# Recognition of an NlpC/P60 domain-containing protein by a minibinder

The target is an NlpC/P60 domain-containing protein.

Target sequence: MLLTLTGANFASATDLRKPYNWAIQSAKKDASPLHVKRVIKRAHTLLGIPYLWGGMSLEKGFDCSGMLVYLFKHEANIHIPRTTAAMLGADLKKVARHALQPGDAVFFITNSGSRSNHVGLYIGDNRFIHAPRAGKTIRIDSLDNAYWKKNYTTARRF

Starting minibinder: MTEEERRRERRALFTELARELAAEMVAVFGAKGRDIDEDPDYLRIFDLMHEADDKLDGMTLEEMLERVNEIYEIFLEAKRRREQ

Modelled complex:
């Protein structure tokens, strides 16, 4: 299998970084725990993988909660509940909308549902990664988008 | 068979049925390049299956099959409307 280095742009141009601030900015780059950083990095590698109902494997695809289960198991050795309902019923830290941090699970009511039926992984900057529905692939959406903002319900921290 | 084994069997069968229904829905509602994200029938039926999934552990096998059949009938009605 060919190993591809992703997320590393080896630009030799100095216009991307200023020498005086590089060390300081690198130290401040992300205060998240290391395991959360691994989860987020891995989540980006899943972009484009097809949605699969009940899926939680790279080979077959993922549903919304299955993606999170896979990520936290493999990158953090954290076992989270398999379904959106089980995640909401678990004794997990509730996170206020303004206090979101990368690695938090964000929940939505989609379609004509009467309860939170969808979950994504918050990646910062009002963006989240999720497996949206059958016929689609894992993608990034924005909490600033009118649809996702309107349907947002709650968040949990693992 | 234990209750845990029965629960696993129900979950496996439901997942198989949900995948089959989802494939039919994508073929019907996504035909001719249509965007299923914008199709209210697709979104409603997909949500009904998720609701059933959330309640699955509280259903008997017979209740689960009845509910999936109800949802399939809703799909067939939506399909008929598109074929008129």
């Amino acid at each position: 299998m060919l190993l591809t280095l992703t997320g590393a742009n080896f630009a030799s141009a100095t216009d991307l970084r200023k020498p005086y601030n590089w060390a300081i900015q690198s130290a401040k780059k992300d205060a998240s725990p290391l395991h959360v950083k691994r989860v987020i990095k891995r989540a980006h590698t899943l972009l484009g993988i097809p949605y699969l109902w009940g899926g939680m494997s790279l080979e077959k695809g993922f549903d919304c909660s299955g993606m999170l289960v896979y990520l936290f198991k493999h990158e953090a050795n954290i076992h989270i509940p398999r379904t959106t309902a089980a995640m909401l019923g678990a004794d997990l830290k509730k996170v206020a909308r303004h206090a979101l941090q990368p690695g938090d699970a964000v929940f939505f009511i989609t379609n004509s549902g009467s309860r939170s039926n969808h979950v994504g992984l918050y990646i910062g900057d009002n963006r989240f990664i999720h497996a949206p529905r059958a016929g689609k692939t894992i993608r990034i959406d924005s909490l600033d988008n009118a649809y996702w903002k309107k349907n947002y319900t709650t968040a949990r921290r693992f | 068979m234990t209750e845990e084994e029965r629960r696993r069997e129900r979950r496996a069968l439901f997942t198989e049925l949900a995948r089959e229904l989802a494939a039919e829905m994508v073929a019907v509602f996504g035909a001719k390049g249509r965007d299923i994200d914008e199709d209210p029938d697709y979104l409603r039926i997909f949500d009904l299956m998720h609701e059933a999934d959330d309640k699955l552990d509280g259903m008997t096998l017979e209740e689960m099959l009845e509910r999936v059949n109800e949802i399939y009938e809703i799909f067939l009605e939506a399909k008929r409307r598109r074929e008129q």

All structures and binding effects described here are computational predictions, not experimental measurements.

## Polar contacts and their neighbours

The starting design is the first reference, and the first step combines T15D and H50Q. Binder T15, on helix 1, only grazes target W53 and G54, while H50, on helix 2, hydrogen-bonds to target Y51 and rests against W53. Predicted affinity is much lower, and no reliable binding arrangement emerges. A new charge near the tryptophan or the loss of the histidine ring could be responsible; the paired mutations cannot be separated.

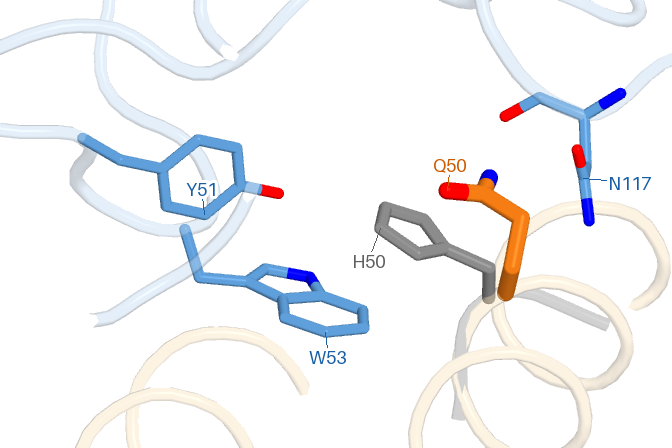
H50Q overlaid on the reference pose, with the old side chain gray, the new one orange, and target Y51, W53 and N117 blue. Only one of the repeated predictions is pictured each time, with dashes for its possible hydrogen bonds; the discussion ignores those that don't recur across predictions.

D35N alters a binder loop aspartate that forms a salt bridge with target K136. The modelled interaction gets much weaker, leaving the binder's placement uncertain. Asparagine has nearly the same shape but is neutral, which suggests that the charge matters here.

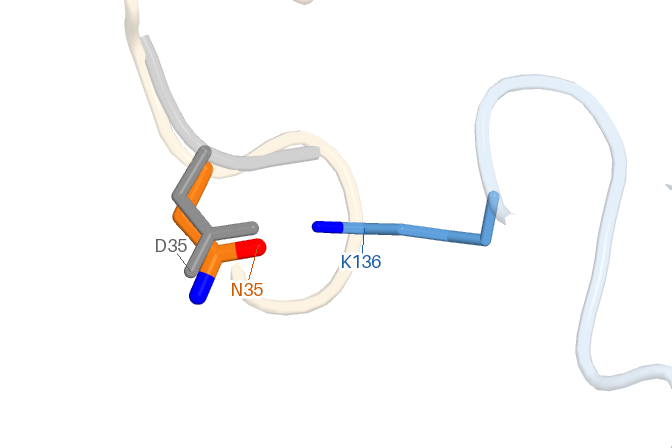
D35N overlaid on the reference pose beside target K136.

Binder L43 lies against target N111 and R133, and its backbone hydrogen-bonds to N111. With L43E, the design is expected to be a weaker binder. No dependable pose is found. Glutamate could in principle pair with the arginine, but leucine's nonpolar packing appears more useful.

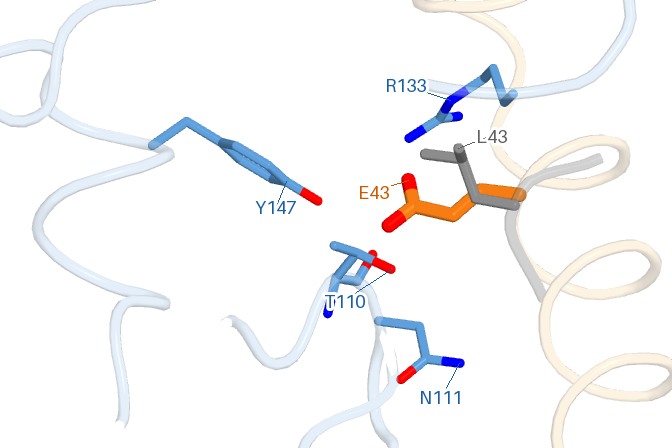
L43E near target T110, N111, R133 and Y147.

The next step, D54E, lengthens the binder side chain that makes a salt bridge with target R115. Predicted affinity is far lower, and the complex is poorly defined. Since the charge is preserved, the extra methylene may put the carboxylate where it fits badly.

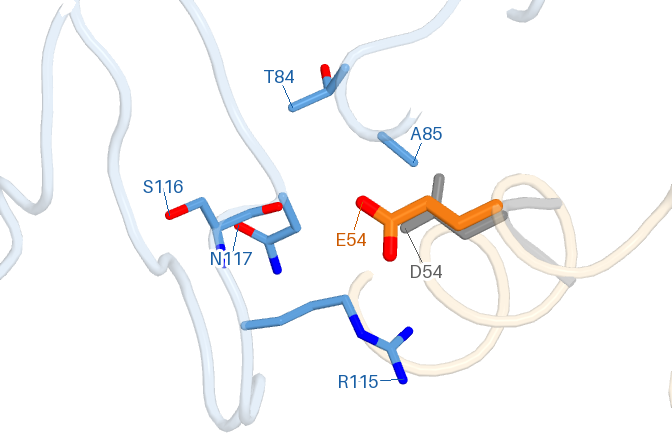
D54E overlaid on the reference pose near target T84, A85, R115, S116 and N117.

## Aromatic surfaces and the target backbone

Y42W replaces a binder tyrosine that leans on target R133 and hydrogen-bonds to the backbone of A134. The modelled interaction becomes much weaker, with no trustworthy pose. Tryptophan is bulkier and lacks the hydroxyl, so it probably cannot reproduce this combination of packing and bonding.

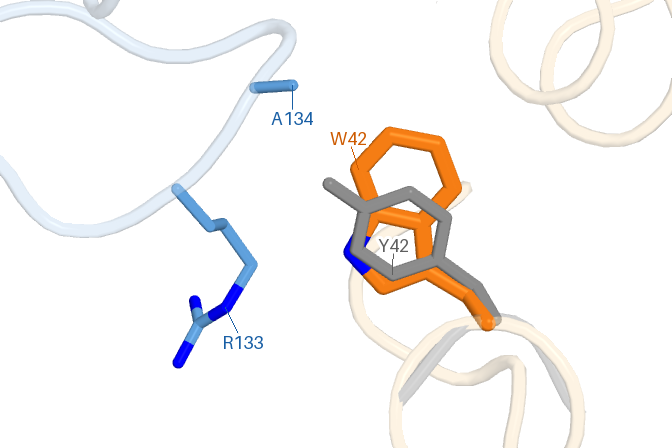
Y42W overlaid on the reference pose with target R133 and A134.

On helix 1, F14G removes a binder ring that sits against target W53. This variant is expected to be a far weaker binder and cannot be placed with confidence. Glycine offers no side chain to cover the indole, and its flexibility may also loosen the helix.

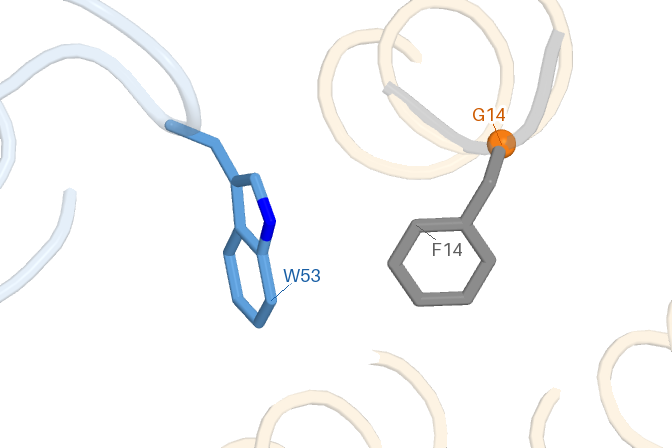
F14G overlaid on the reference pose beside target W53.

Binder R19 lies along target L52 and hydrogen-bonds to the backbone of W53. After R19W, predicted affinity is much lower, and the binding geometry is unresolved. A rigid indole is probably a poor substitute for a flexible chain that both packs and delivers a hydrogen-bond donor.

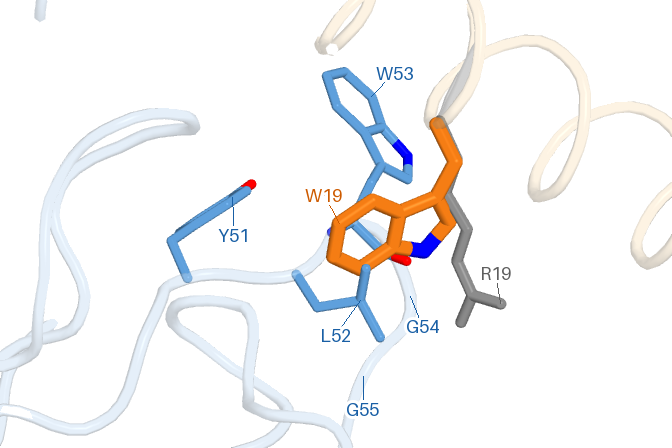
R19W overlaid on the reference pose along target Y51 through G55.

A18M, still made on the starting design, enlarges a small binder residue touching target W53. The modelled interaction gets much stronger, and this variant becomes the reference. M18 also contacts W53, and its pliable, nonpolar chain plausibly covers the ring more fully.

Other contacts shift too. Binder D47 exchanges its hydrogen bond to target N117 for bonds to T110 and the S112 backbone. Binder H50 loses its bond to target Y51, and binder D53 now packs against target W53 instead of hydrogen-bonding to it.

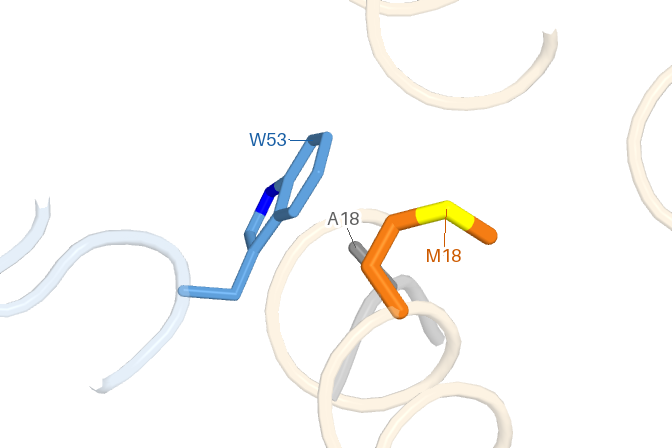
A18M beside target W53.

## The binder loop and its surroundings

One step pairs M18A with I36V. Binder M18 contacts target W53, while I36 nestles against target G135 and K136. Predicted affinity is much lower. A18 still touches W53, but V36 only brushes A134 and K136. Binder D53 regains its hydrogen bond to W53, and D47 loses its bond to the target S112 backbone. Both shortened side chains may give up packing, though this step cannot apportion the loss.

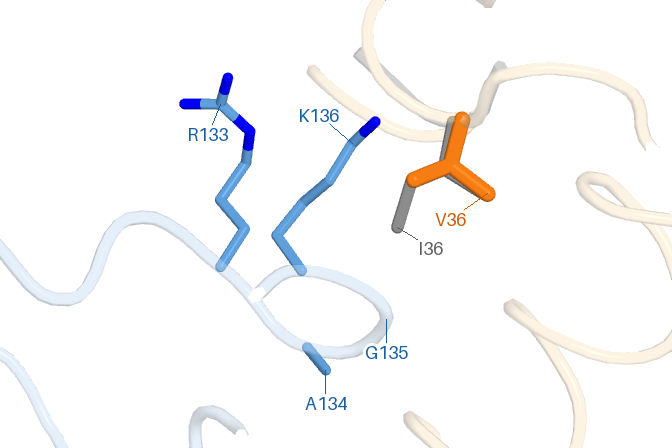
I36V near target R133, A134, G135 and K136.

D37F replaces the binder aspartate that forms salt bridges with target R133, K136 and R139 and also rests on K136. A much weaker binder is expected, and no convincing pose is obtained. The likely cause is the removal of negative charge from a cluster of basic side chains.

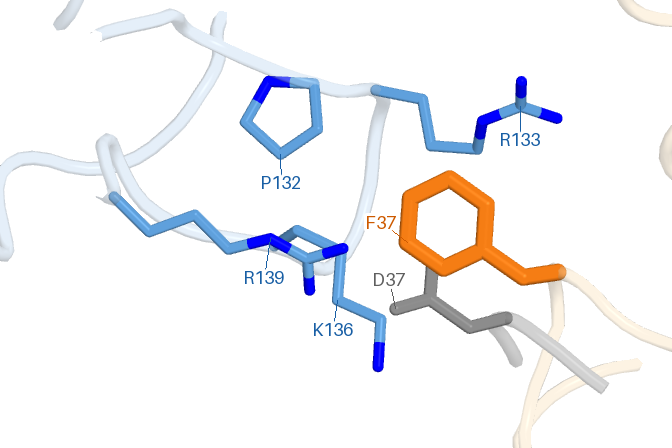
D37F among target P132, R133, K136 and R139.

## The helices at the centre and rim

D54S and N69R are introduced together. Binder D54 packs and forms a salt bridge with target R115, whereas N69, on helix 3, has no persistent target contact. Predicted affinity is higher, and both mutations join M18 in the reference. S54 hydrogen-bonds to R115, R69 makes no lasting contact, and binder D47 loses its bond to the target S112 backbone. Given the glutamate result, position 54 may suit a short polar residue, but neither mutation can be credited alone.

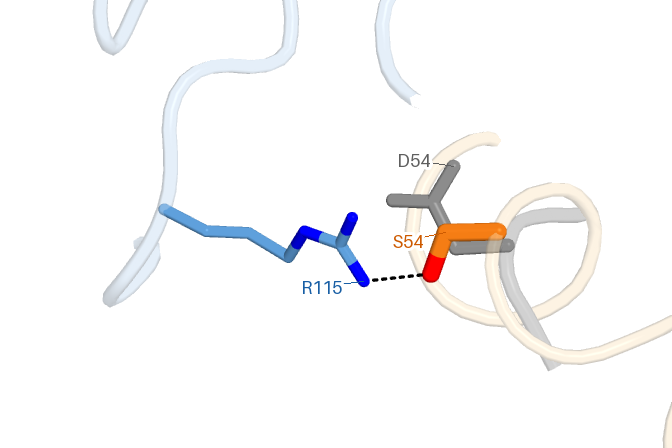
D54S beside target R115.

M18A is now made by itself, trimming the binder methionine that lies on target W53. The modelled interaction gets far weaker. A18 keeps contact with the ring, and binder D53 recovers its hydrogen bond to it. That bond apparently cannot make up for methionine's larger nonpolar surface.

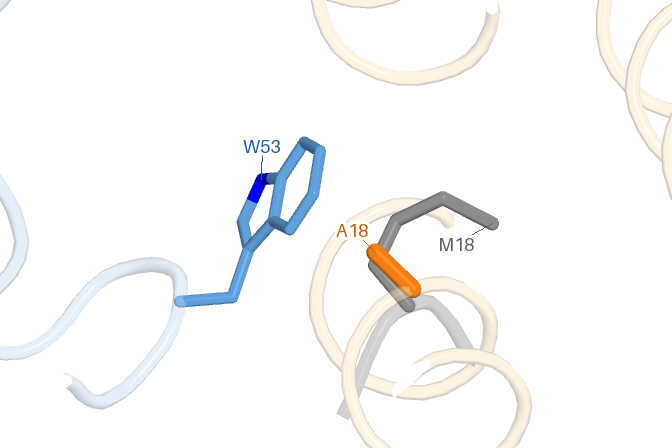
M18A beside target W53.

Binder F46, on helix 2, fits among target Y51, W53, R133 and A134. The F46A variant is expected to be a much weaker binder, with no well-defined pose. Alanine probably leaves a cavity where the phenyl ring spans two target loops.

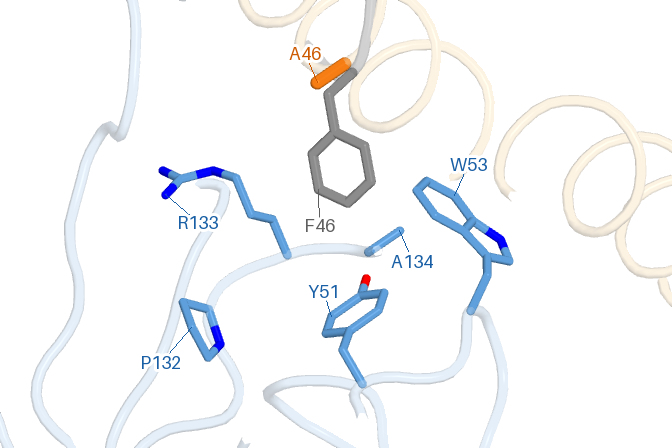
F46A overlaid on the reference pose among target Y51, W53, P132, R133 and A134.

D47T changes a binder aspartate that, in the current reference, touches and hydrogen-bonds to target N111. Predicted affinity is far lower, and the binder's position is uncertain. Threonine lacks the carboxylate and branches close to the backbone, so it may both disrupt polar contacts and strain the helix.

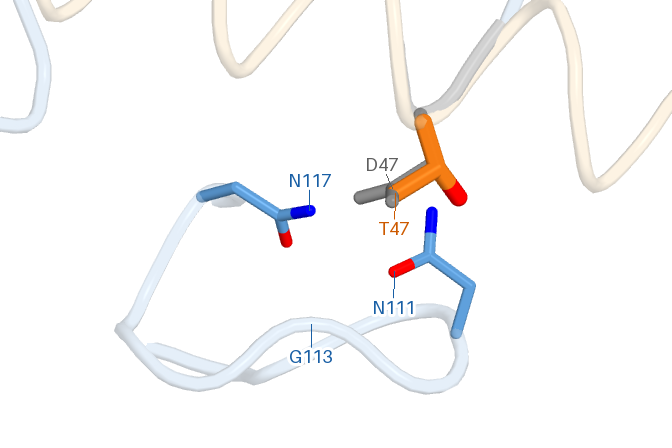
D47T overlaid on the reference pose near target N111, G113 and N117.

M18G removes the whole side chain of the binder methionine packed against target W53. The modelled interaction becomes much weaker. G18 scarcely reaches the tryptophan. Together with the alanine results, this points to a need for nonpolar bulk here, and glycine may destabilize the helix as well.

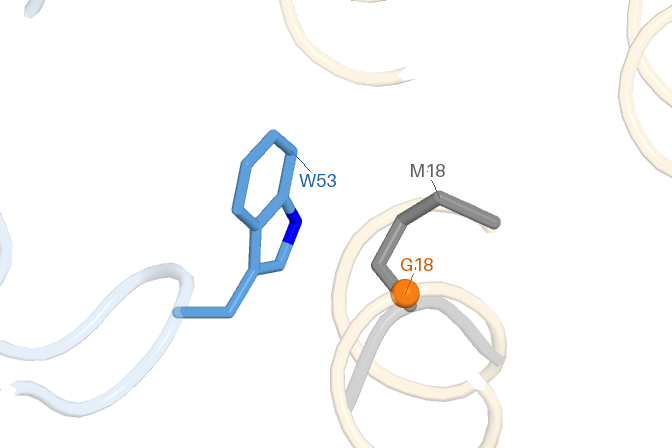
M18G beside target W53.

D41E lengthens an acidic residue on binder helix 2 that has no consistent target contact. The design is expected to be a stronger binder and becomes the reference. E41 likewise makes no regular contact, and binder D47 loses a hydrogen bond to target N111. The contacts do not explain the gain.

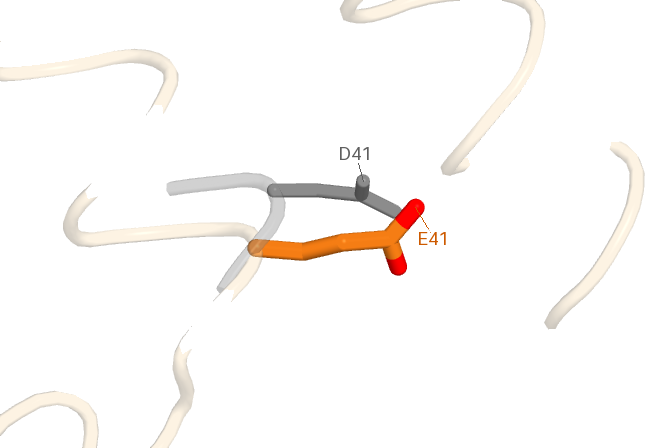
D41E, with no target residue close enough to be drawn.

## The whole interface

The best design overall carries A18M, D41E, D54S and N69R. Its predicted affinity is much higher than that of the starting design, and its interface is modelled with confidence.

Final minibinder: MTEEERRRERRALFTELMRELAAEMVAVFGAKGRDIDEDPEYLRIFDLMHEADSKLDGMTLEEMLERVREIYEIFLEAKRRREQ

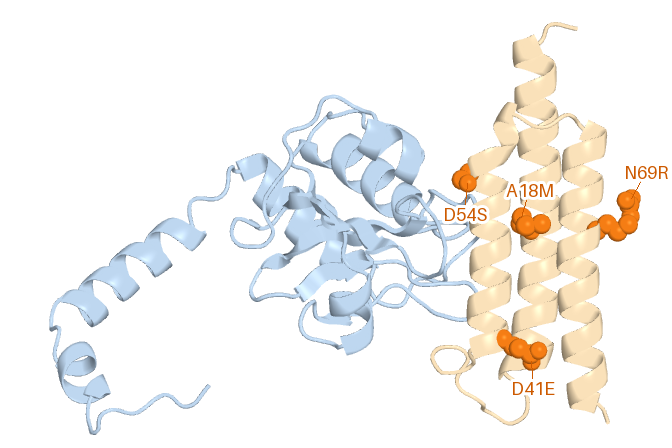
The final complex, with the target pale blue, the binder pale orange, and side chains that differ from the start as orange spheres.

The predictions favor a binder that surrounds target W53 with substantial nonpolar side chains: an aromatic ring at 14, methionine at 18, and a ring at 46 that also reaches target Y51, R133 and A134. Binder M49, H50 and D53 complete this enclosure. Nonpolar V26, I36 and L43 cover the target loop from R133 to K136, although V26 is untested and I36 is never changed alone.

Around this core, they favor aspartates at binder 35 and 37 facing the target's basic patch of R133, K136 and R139, and another at 47 beside target T110 and N111. Binder R19 and Y42 combine packing with hydrogen bonds to the target backbone. Serine at 54 is favored in company with R69, as is glutamate at 41, though none of these is a steady contact in the final model.

The changes to avoid, by these predictions, are shrinking the nonpolar residues around target W53, neutralizing binder D35, D37 or D47, placing glutamate at 43 or 54, and substituting tryptophan for R19 or Y42.